Minibinder variants against a Microbacteriaceae acylphosphatase

The target is an acylphosphatase from Microbacteriaceae, a small enzyme that hydrolyses acyl phosphates. The site comprises a glycine-rich loop, the adjoining helix with its tryptophan and arginines, and neighbouring strands and loops.

Target sequence: MRFVRVIVRGRVQGVGFRWFARSMAQEHDVSGWVRNRPDGSVEAELCGTADAVDAVLAALRRGPAGAHVRTVESEDATGTPSAGFEIRPTD

Starting binder, 86 residues: MSVFERIEAFLRRLAGMPTLSQMLRELHKFREAIYEELKRELGEEEYERIANRVAEVFEDVEDWLERLRDAEKAAAAGGGAAALNQ

A model of the two together, with the target as the first chain:
């Protein structure tokens, strides 16, 4: 199991990115969460098998229609995995 | 009709929808269609400029819908932990 923290930068708010991220996570059985940051980035945590997490990361680099993803930074993290995948309030 | 006039018309329809869940589903559908149309119709440089402005508008709409959801949850006074949507 991999647990990663992700920061996505670019035109990634106002484009349905959080909905897209949840859809991709559900498709690949990845748990965690996603939220907007006040600085315009999108932050997420992803927990799943290595292959599933890699698939979601690849999808986030592509993004939904309207997105222009400049960077996707990820790093290994620790924590308590969520049950399922949720969209959290902006913080 | 300009893209911003179309967005305004959509927002008037959105405000009249009966549930927050329907508003969120319709926002997702409309927003995706707008970006697909703009990407199809505009050159790259013009698309990026217009898409940036469109994204600011949809970000404000999402913020408004988040406040509506928070108000509904507060009125329900500690009901179940409904995870939230956009």
């Amino acid at each position: 199991m991999r647990f990663v923290r992700v920061i996505v930068r670019g035109r990634v708010q106002g484009v349905g990115f959080r909905w897209f991220a949840r859809s991709m996570a559900q498709e690949h059985d990845v748990s965690g969460w996603v939220r907007n940051r006040p600085d315009g980035s999108v932050e997420a945590e992803l927990c799943g098998t290595a292959d599933a997490v890699d698939a979601v990361l690849a999808a986030l680099r592509r993004g939904p229609a309207g997105a222009h993803v400049r960077t996707v930074e990820s790093e290994d993290a620790t924590g308590t995995p969520s049950a399922g995948f949720e969209i959290r309030p902006t913080d | 009709m300009s893209v911003f006039e179309r967005i305004e018309a959509f927002l008037r329809r959105l405000a009249g929808m009966p549930t927050l869940s329907q508003m969120l589903r319709e926002l997702h559908k409309f927003r995706e269609a707008i970006y697909e149309e703009l990407k199809r119709e505009l050159g790259e440089e013009e698309y990026e400029r217009i898409a940036n402005r469109v994204a600011e508008v949809f970000e404000d709409v999402e913020d408004w819908l988040e406040r509506l959801r928070d108000a509904e949850k507060a009125a329900a006074a500690g009901g179940g932990a409904a995870a939230l949507n956009q």

The structures and binding outcomes here are all predictions, with no experimental measurement behind them. Each candidate is made from the best design so far, called the parent, and compared with it. Target residues are identified as such; all others belong to the binder.

1. His28→Val + Glu48→Asp. In the starting design, His28 on helix 2 packs against and hydrogen-bonds to target Trp19, while Glu48 on helix 3 forms a salt bridge with target Arg11 and a hydrogen bond with target His68. Computed binding goes down, and the parent stays. The candidate has no reliable docked position, so losing the histidine's contact with the tryptophan is only a possible cause.

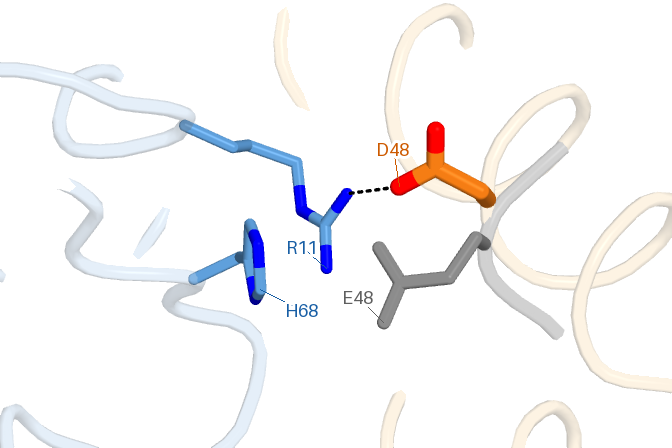
Glu48→Asp beside target Arg11 and His68, with the old side chain gray, the new one orange and target residues blue. Here and below, any dashes link polar atoms that lie close in one sampled model; the discussion ignores those that don't recur across predictions.

2. Tyr35→Phe + Asp70→Arg. Tyr35 on helix 2 lies against target Val15, Ala65 and Gly66 and hydrogen-bonds to the backbone of target Gly14; Asp70 on helix 3 has no steady contact. The pair is expected to enhance affinity greatly, and this candidate becomes the parent. Phe35 keeps the packing without the hydrogen bond, and Arg70 reaches target Pro89. Glu62 gains contacts with target Gly14, Trp19 and the Gly16 backbone, while Glu66 loses its salt bridge to target Arg18. Better seating of helix 3 may explain the gain, though neither mutation is tested alone.

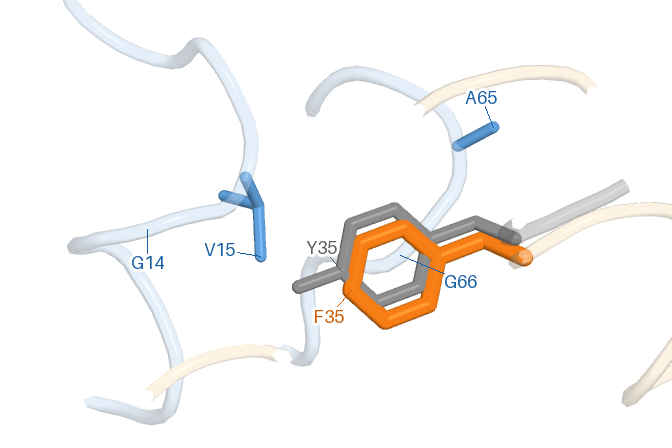
Tyr35→Phe with target Gly14, Val15, Ala65 and Gly66.

3. Tyr47→Arg + Ala55→Val + Glu59→Tyr. Along helix 3, Tyr47 grazes target Arg11 and Gly66, Ala55 rests on target Arg11, and Glu59 on target Gln13. This candidate is expected to be a much weaker binder and is dropped. Its placement is uncertain. Larger side chains at 55 and 59 may crowd the glycine-rich loop, and Arg47 may repel target Arg11.

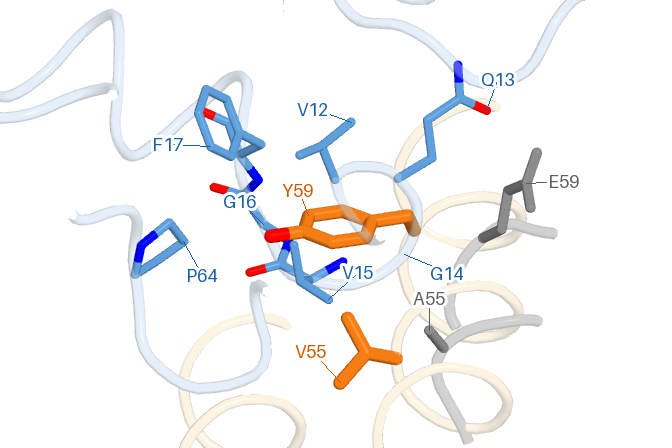
Glu59→Tyr and Ala55→Val overlaid on the parent's pose, near target Val12 through Phe17 and Pro64.

4. Glu48→Tyr + Asn52→Met + Glu62→Met. Glu48 and Asn52 make polar contacts with target Arg11; Glu62, further along helix 3, hydrogen-bonds to the backbone of target Gly16. Computed binding falls sharply, leaving the parent in place. No dependable complex emerges. Methionine is a poor hydrogen-bond partner, so the candidate plausibly leaves the target's arginine and loop backbone unsatisfied.

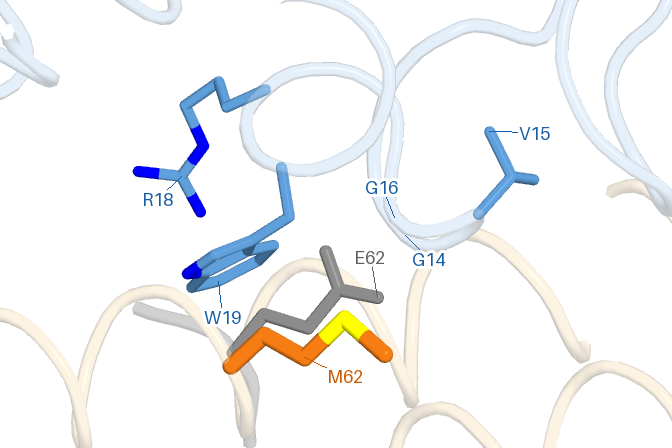
Glu62→Met overlaid on the parent's pose, with target Gly14, Val15, Gly16, Arg18 and Trp19.

5. Arg31→Leu + Ala51→Glu + Arg70→Glu. Arg31 on helix 2 touches target Val15 and hydrogen-bonds to its backbone; on helix 3, Ala51 meets target Arg11 and Arg70 meets target Pro89. These mutations are expected to reduce affinity greatly and are discarded. The modelled arrangement is too uncertain to read, but leucine cannot replace the arginine's hydrogen bond, and glutamate may not fit the space at 51.

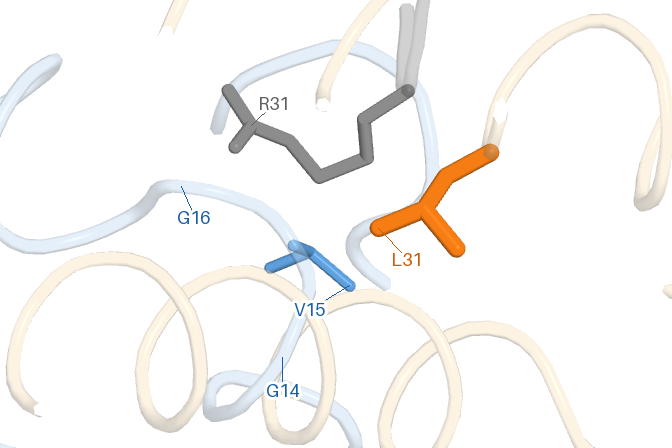
Arg31→Leu overlaid on the parent's pose, with target Gly14, Val15 and Gly16.

6. Glu8→Ala + Gly16→Gln + Glu59→Asn. The binder's Glu8 and Gly16, both on helix 1, have no steady target contact, while Glu59 touches target Gln13. Computed binding goes down, so the parent is retained. Asn59 touches target Gln13 and Gly14, and the helix 1 positions remain uninvolved. Glu62, however, loses its hold on target Gly14, Gly16 and Trp19, an indirect change that may account for the decline.

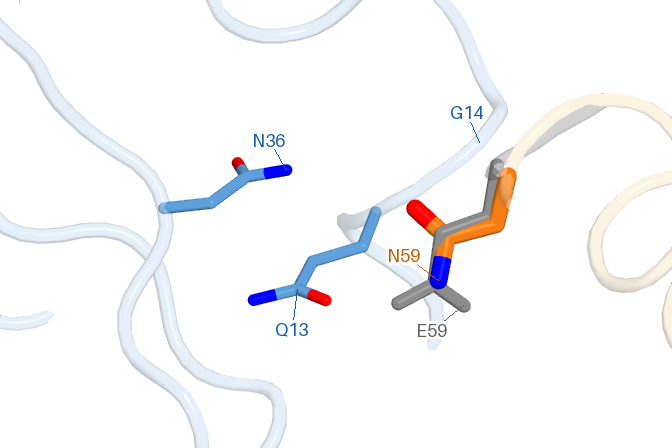
Glu59→Asn with target Gln13, Gly14 and Asn36.

7. Phe35→Tyr + Asn52→Asp + Glu59→Asn. Phe35 covers target Val15, Ala65 and Gly66, Asn52 hydrogen-bonds to target Arg11, and Glu59 lies against target Gln13. A much weaker binder is expected, and nothing carries forward. With no trustworthy pose, contacts cannot explain the result. Tyrosine already fits at 35 in the starting design, so suspicion leans toward the helix 3 mutations.

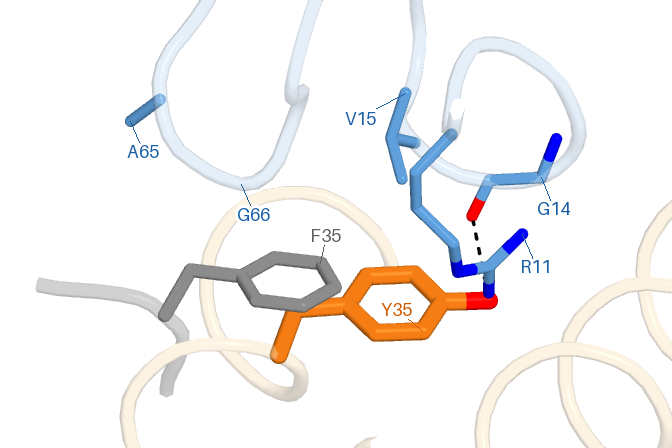
Phe35→Tyr with target Arg11, Gly14, Val15, Ala65 and Gly66.

8. Phe35→Tyr + Glu59→Gln + Arg69→Glu. Phe35 and Glu59 have the contacts just described, and Arg69 on helix 3 sits near target Arg22. Computed binding goes up, making this the new parent. Glu69 forms a salt bridge with target Arg22 and hydrogen-bonds to target Trp19. Gln59 hydrogen-bonds to target Gln13, and Tyr35 regains its bond to the target Gly14 backbone. Elsewhere, Leu24 meets target Trp19, Glu66 meets target Arg18, and Glu62 bonds to the target Val15 backbone. Turning repulsion into attraction at 69 probably helps, although its share cannot be separated.

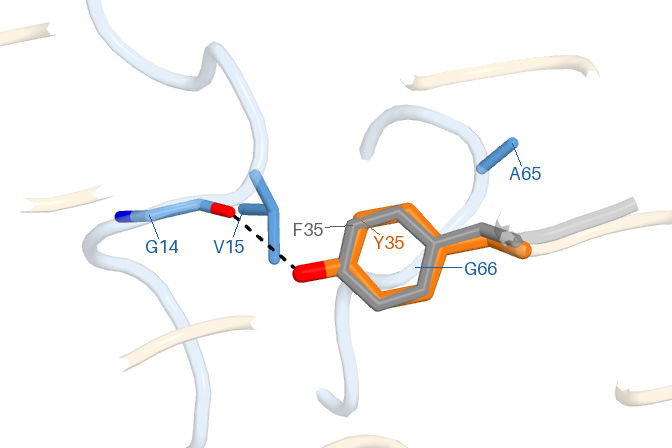
Phe35→Tyr with target Gly14, Val15, Ala65 and Gly66.

9. Ala55→Lys + Glu62→Val. Ala55 fits against target Arg11 and Gly14, and Glu62 hydrogen-bonds to the backbone of target Gly14, Val15 and Gly16. The pair is expected to reduce affinity severely and is set aside. The binder cannot be placed with confidence. Valine has no carboxylate to offer the loop, and lysine probably brings unwelcome bulk and positive charge beside target Arg11.

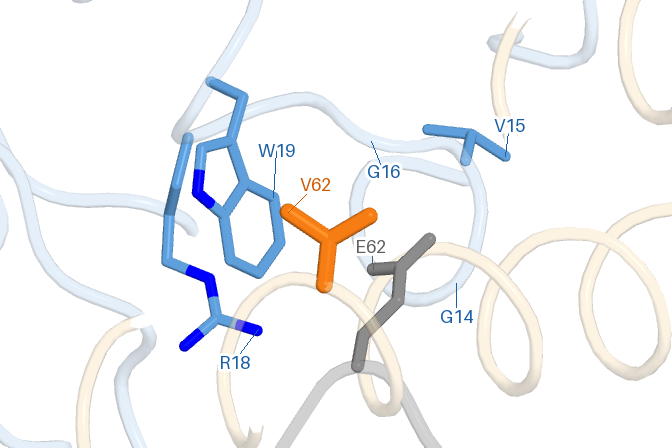
Glu62→Val overlaid on the parent's pose, with target Gly14, Val15, Gly16, Arg18 and Trp19.

10. Arg31→Lys + Glu32→Tyr. These helix 2 neighbours touch target Val15 and Ala65, respectively. Computed binding drops steeply, and the parent stands. Lys31 shifts to target Gly14, while Tyr32 reaches target Pro64 and hydrogen-bonds to the target Phe20 backbone; Glu66 leaves target Arg18. The new contacts apparently fail to compensate, hinting that position 31 needs arginine's shape as well as its charge.

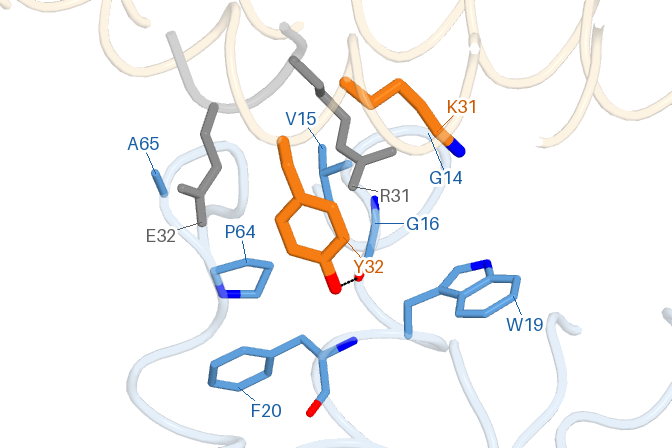
Glu32→Tyr and Arg31→Lys with target Gly14, Val15, Phe20, Pro64 and Ala65.

11. Ala55→Ser + Glu62→Tyr + Arg70→Leu. Ala55 touches target Arg11 and Gly14, Glu62 holds the target's loop backbone and Trp19, and Arg70 rests on target Pro89. The candidate is expected to be a weaker binder and is not kept. Ser55 preserves alanine's contacts, but Tyr62 retains only target Trp19, Leu70 disengages, and Asp63 loses a salt bridge to target Arg18. New bonds from Arg31 and Gln59 to the loop backbone may partly offset those lost at 62.

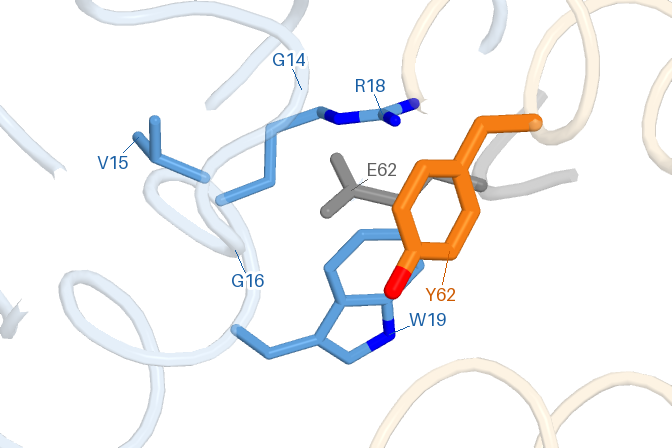
Glu62→Tyr with target Gly14, Val15, Gly16, Arg18 and Trp19.

12. Leu27→Tyr + Glu48→Ser + Val61→Ile. Leu27 on helix 2 and Val61 on helix 3 make no lasting target contact, whereas Glu48 engages target Arg11 and His68. Together the mutations are expected to enhance affinity, and all carry forward. Tyr27 brushes target Gly14, Ser48 only skims target Arg11, and Ile61 stays off the target. Arg31 gains a bond to the target Val15 backbone and contact with target Gly16, and Leu65 meets target Trp19. Altered packing within the binder may present these side chains better; the salt bridge at 48 appears dispensable here.

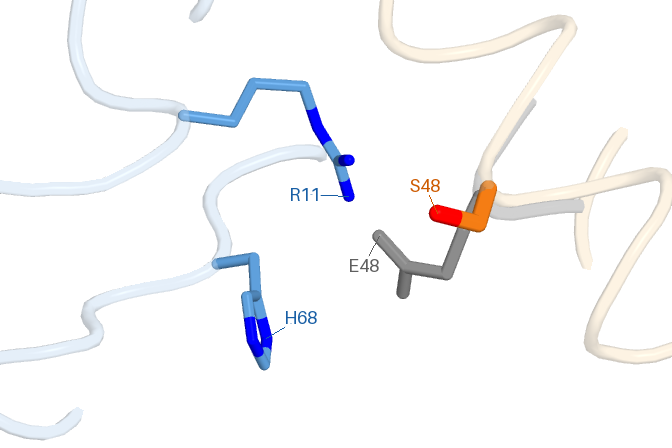
Glu48→Ser with target Arg11 and His68.

13. Arg31→Trp + Glu32→Lys + Phe58→Val. Arg31 engages target Val15 and Gly16, Glu32 grazes target Ala65, and Phe58 on helix 3 covers target Gly14. Computed binding goes far down, so the parent remains. Lys32 and Val58 keep their predecessors' partners, but Trp31 loses steady contact and Leu65 leaves target Trp19. Losing the arginine's grip on the loop is a likely contributor.

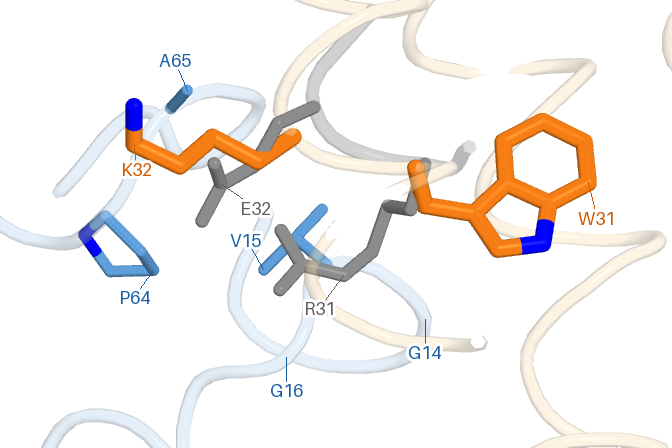
Arg31→Trp and Glu32→Lys with target Gly14, Val15, Gly16, Pro64 and Ala65.

14. His28→Phe + Tyr35→Val. His28 leans on target Trp19, and Tyr35 spans target Gly14, Val15, Ala65 and Gly66. The result is expected to be a far weaker binder and is rejected. Phe28 touches target Trp19 and Gly16, but Val35 has no steady partner, and Asn52 loses its bond to target Arg11. Valine seems too short to bridge the two target loops as tyrosine and phenylalanine do.

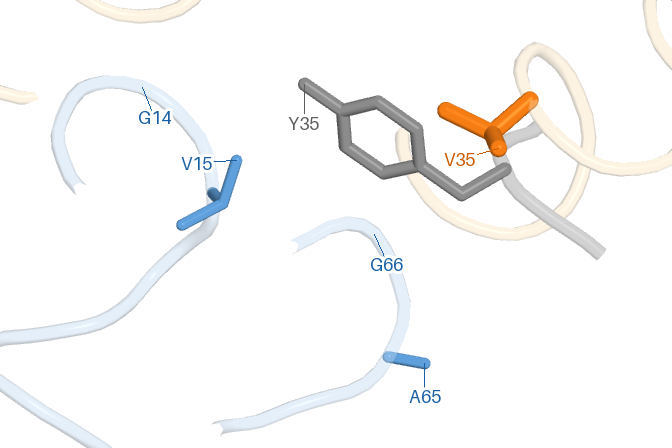
Tyr35→Val with target Gly14, Val15, Ala65 and Gly66.

15. Glu32→Ile + Asp63→Glu. Glu32 lightly touches target Ala65, and Asp63 on helix 3 forms a salt bridge with target Arg18. Computed binding is essentially unchanged, and the parent is kept. Ile32 settles against target Ala65, while Glu63 preserves the salt bridge and adds hydrogen bonds to target Asn36 and Thr90. These extra contacts bring no evident gain, perhaps because the new bonds merely replace bonds to water.

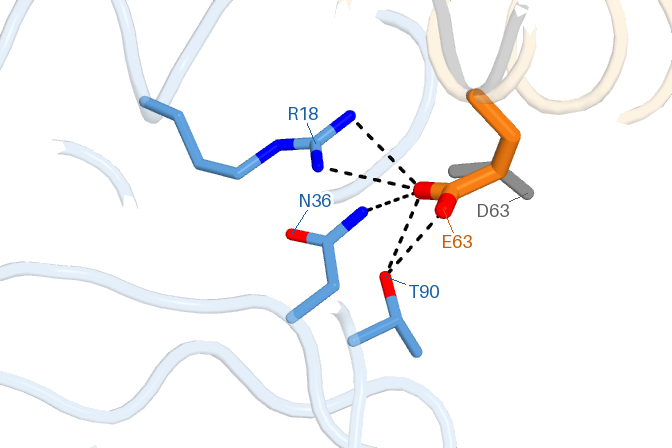
Asp63→Glu with target Arg18, Asn36 and Thr90.

16. Glu8→Arg + Gln22→Glu + Gln59→Asn. Glu8 on helix 1 and Gln22 on helix 2 lack steady target contacts; Gln59 hydrogen-bonds to target Gln13. Expected affinity holds about level, and the mutations are not adopted. Positions 8 and 22 stay uninvolved. Asn59 bonds to target Gln13, Asn36 and the Gly14 backbone, while Glu62 loses its own bond to that glycine, suggesting an even trade.

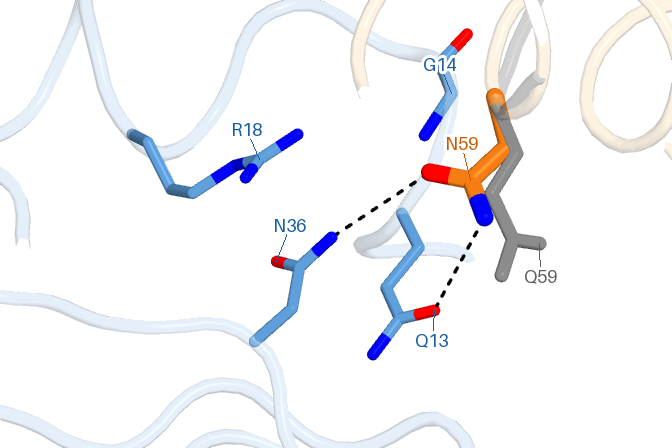
Gln59→Asn with target Gln13, Gly14, Arg18 and Asn36.

The best design overall is candidate 12, expected to be a much stronger binder than the start. It carries Leu27→Tyr + Glu48→Ser + Glu59→Gln + Val61→Ile + Arg69→Glu + Asp70→Arg, with position 35 back at tyrosine, and its interface is predicted with confidence.

Final sequence: MSVFERIEAFLRRLAGMPTLSQMLREYHKFREAIYEELKRELGEEEYSRIANRVAEVFQDIEDWLERLERAEKAAAAGGGAAALNQ

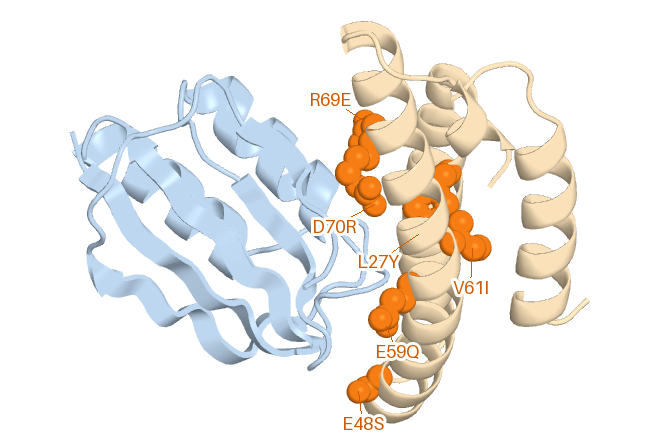
The final complex, with the target pale blue, the binder pale orange and side chains that differ from the start as orange spheres.

The predictions favor a binder that holds the target's Gly14–Gly16 loop from two helices. Glu62 offers a carboxylate to the loop backbone, Arg31 adds a backbone hydrogen bond and packing, and an aromatic ring at 35, tyrosine or phenylalanine, spans target Val15, Ala65 and Gly66. Nearby, the preferred arrangement has alanines at 51 and 55 and Asn52 against target Arg11, Phe58 over target Gly14, and an amide side chain at 59 facing target Gln13. Leu24, His28 and Leu65 surround target Trp19, acidic residues at 63 and 69 pair with target Arg18 and Arg22, and Arg70 rests on target Pro89.

The predictions disfavor candidates that replace Arg31 or Glu62, remove the ring at 35, or add bulk at 55, and they do not reward every added contact. Because every candidate combines mutations, these preferences for individual positions remain inferences.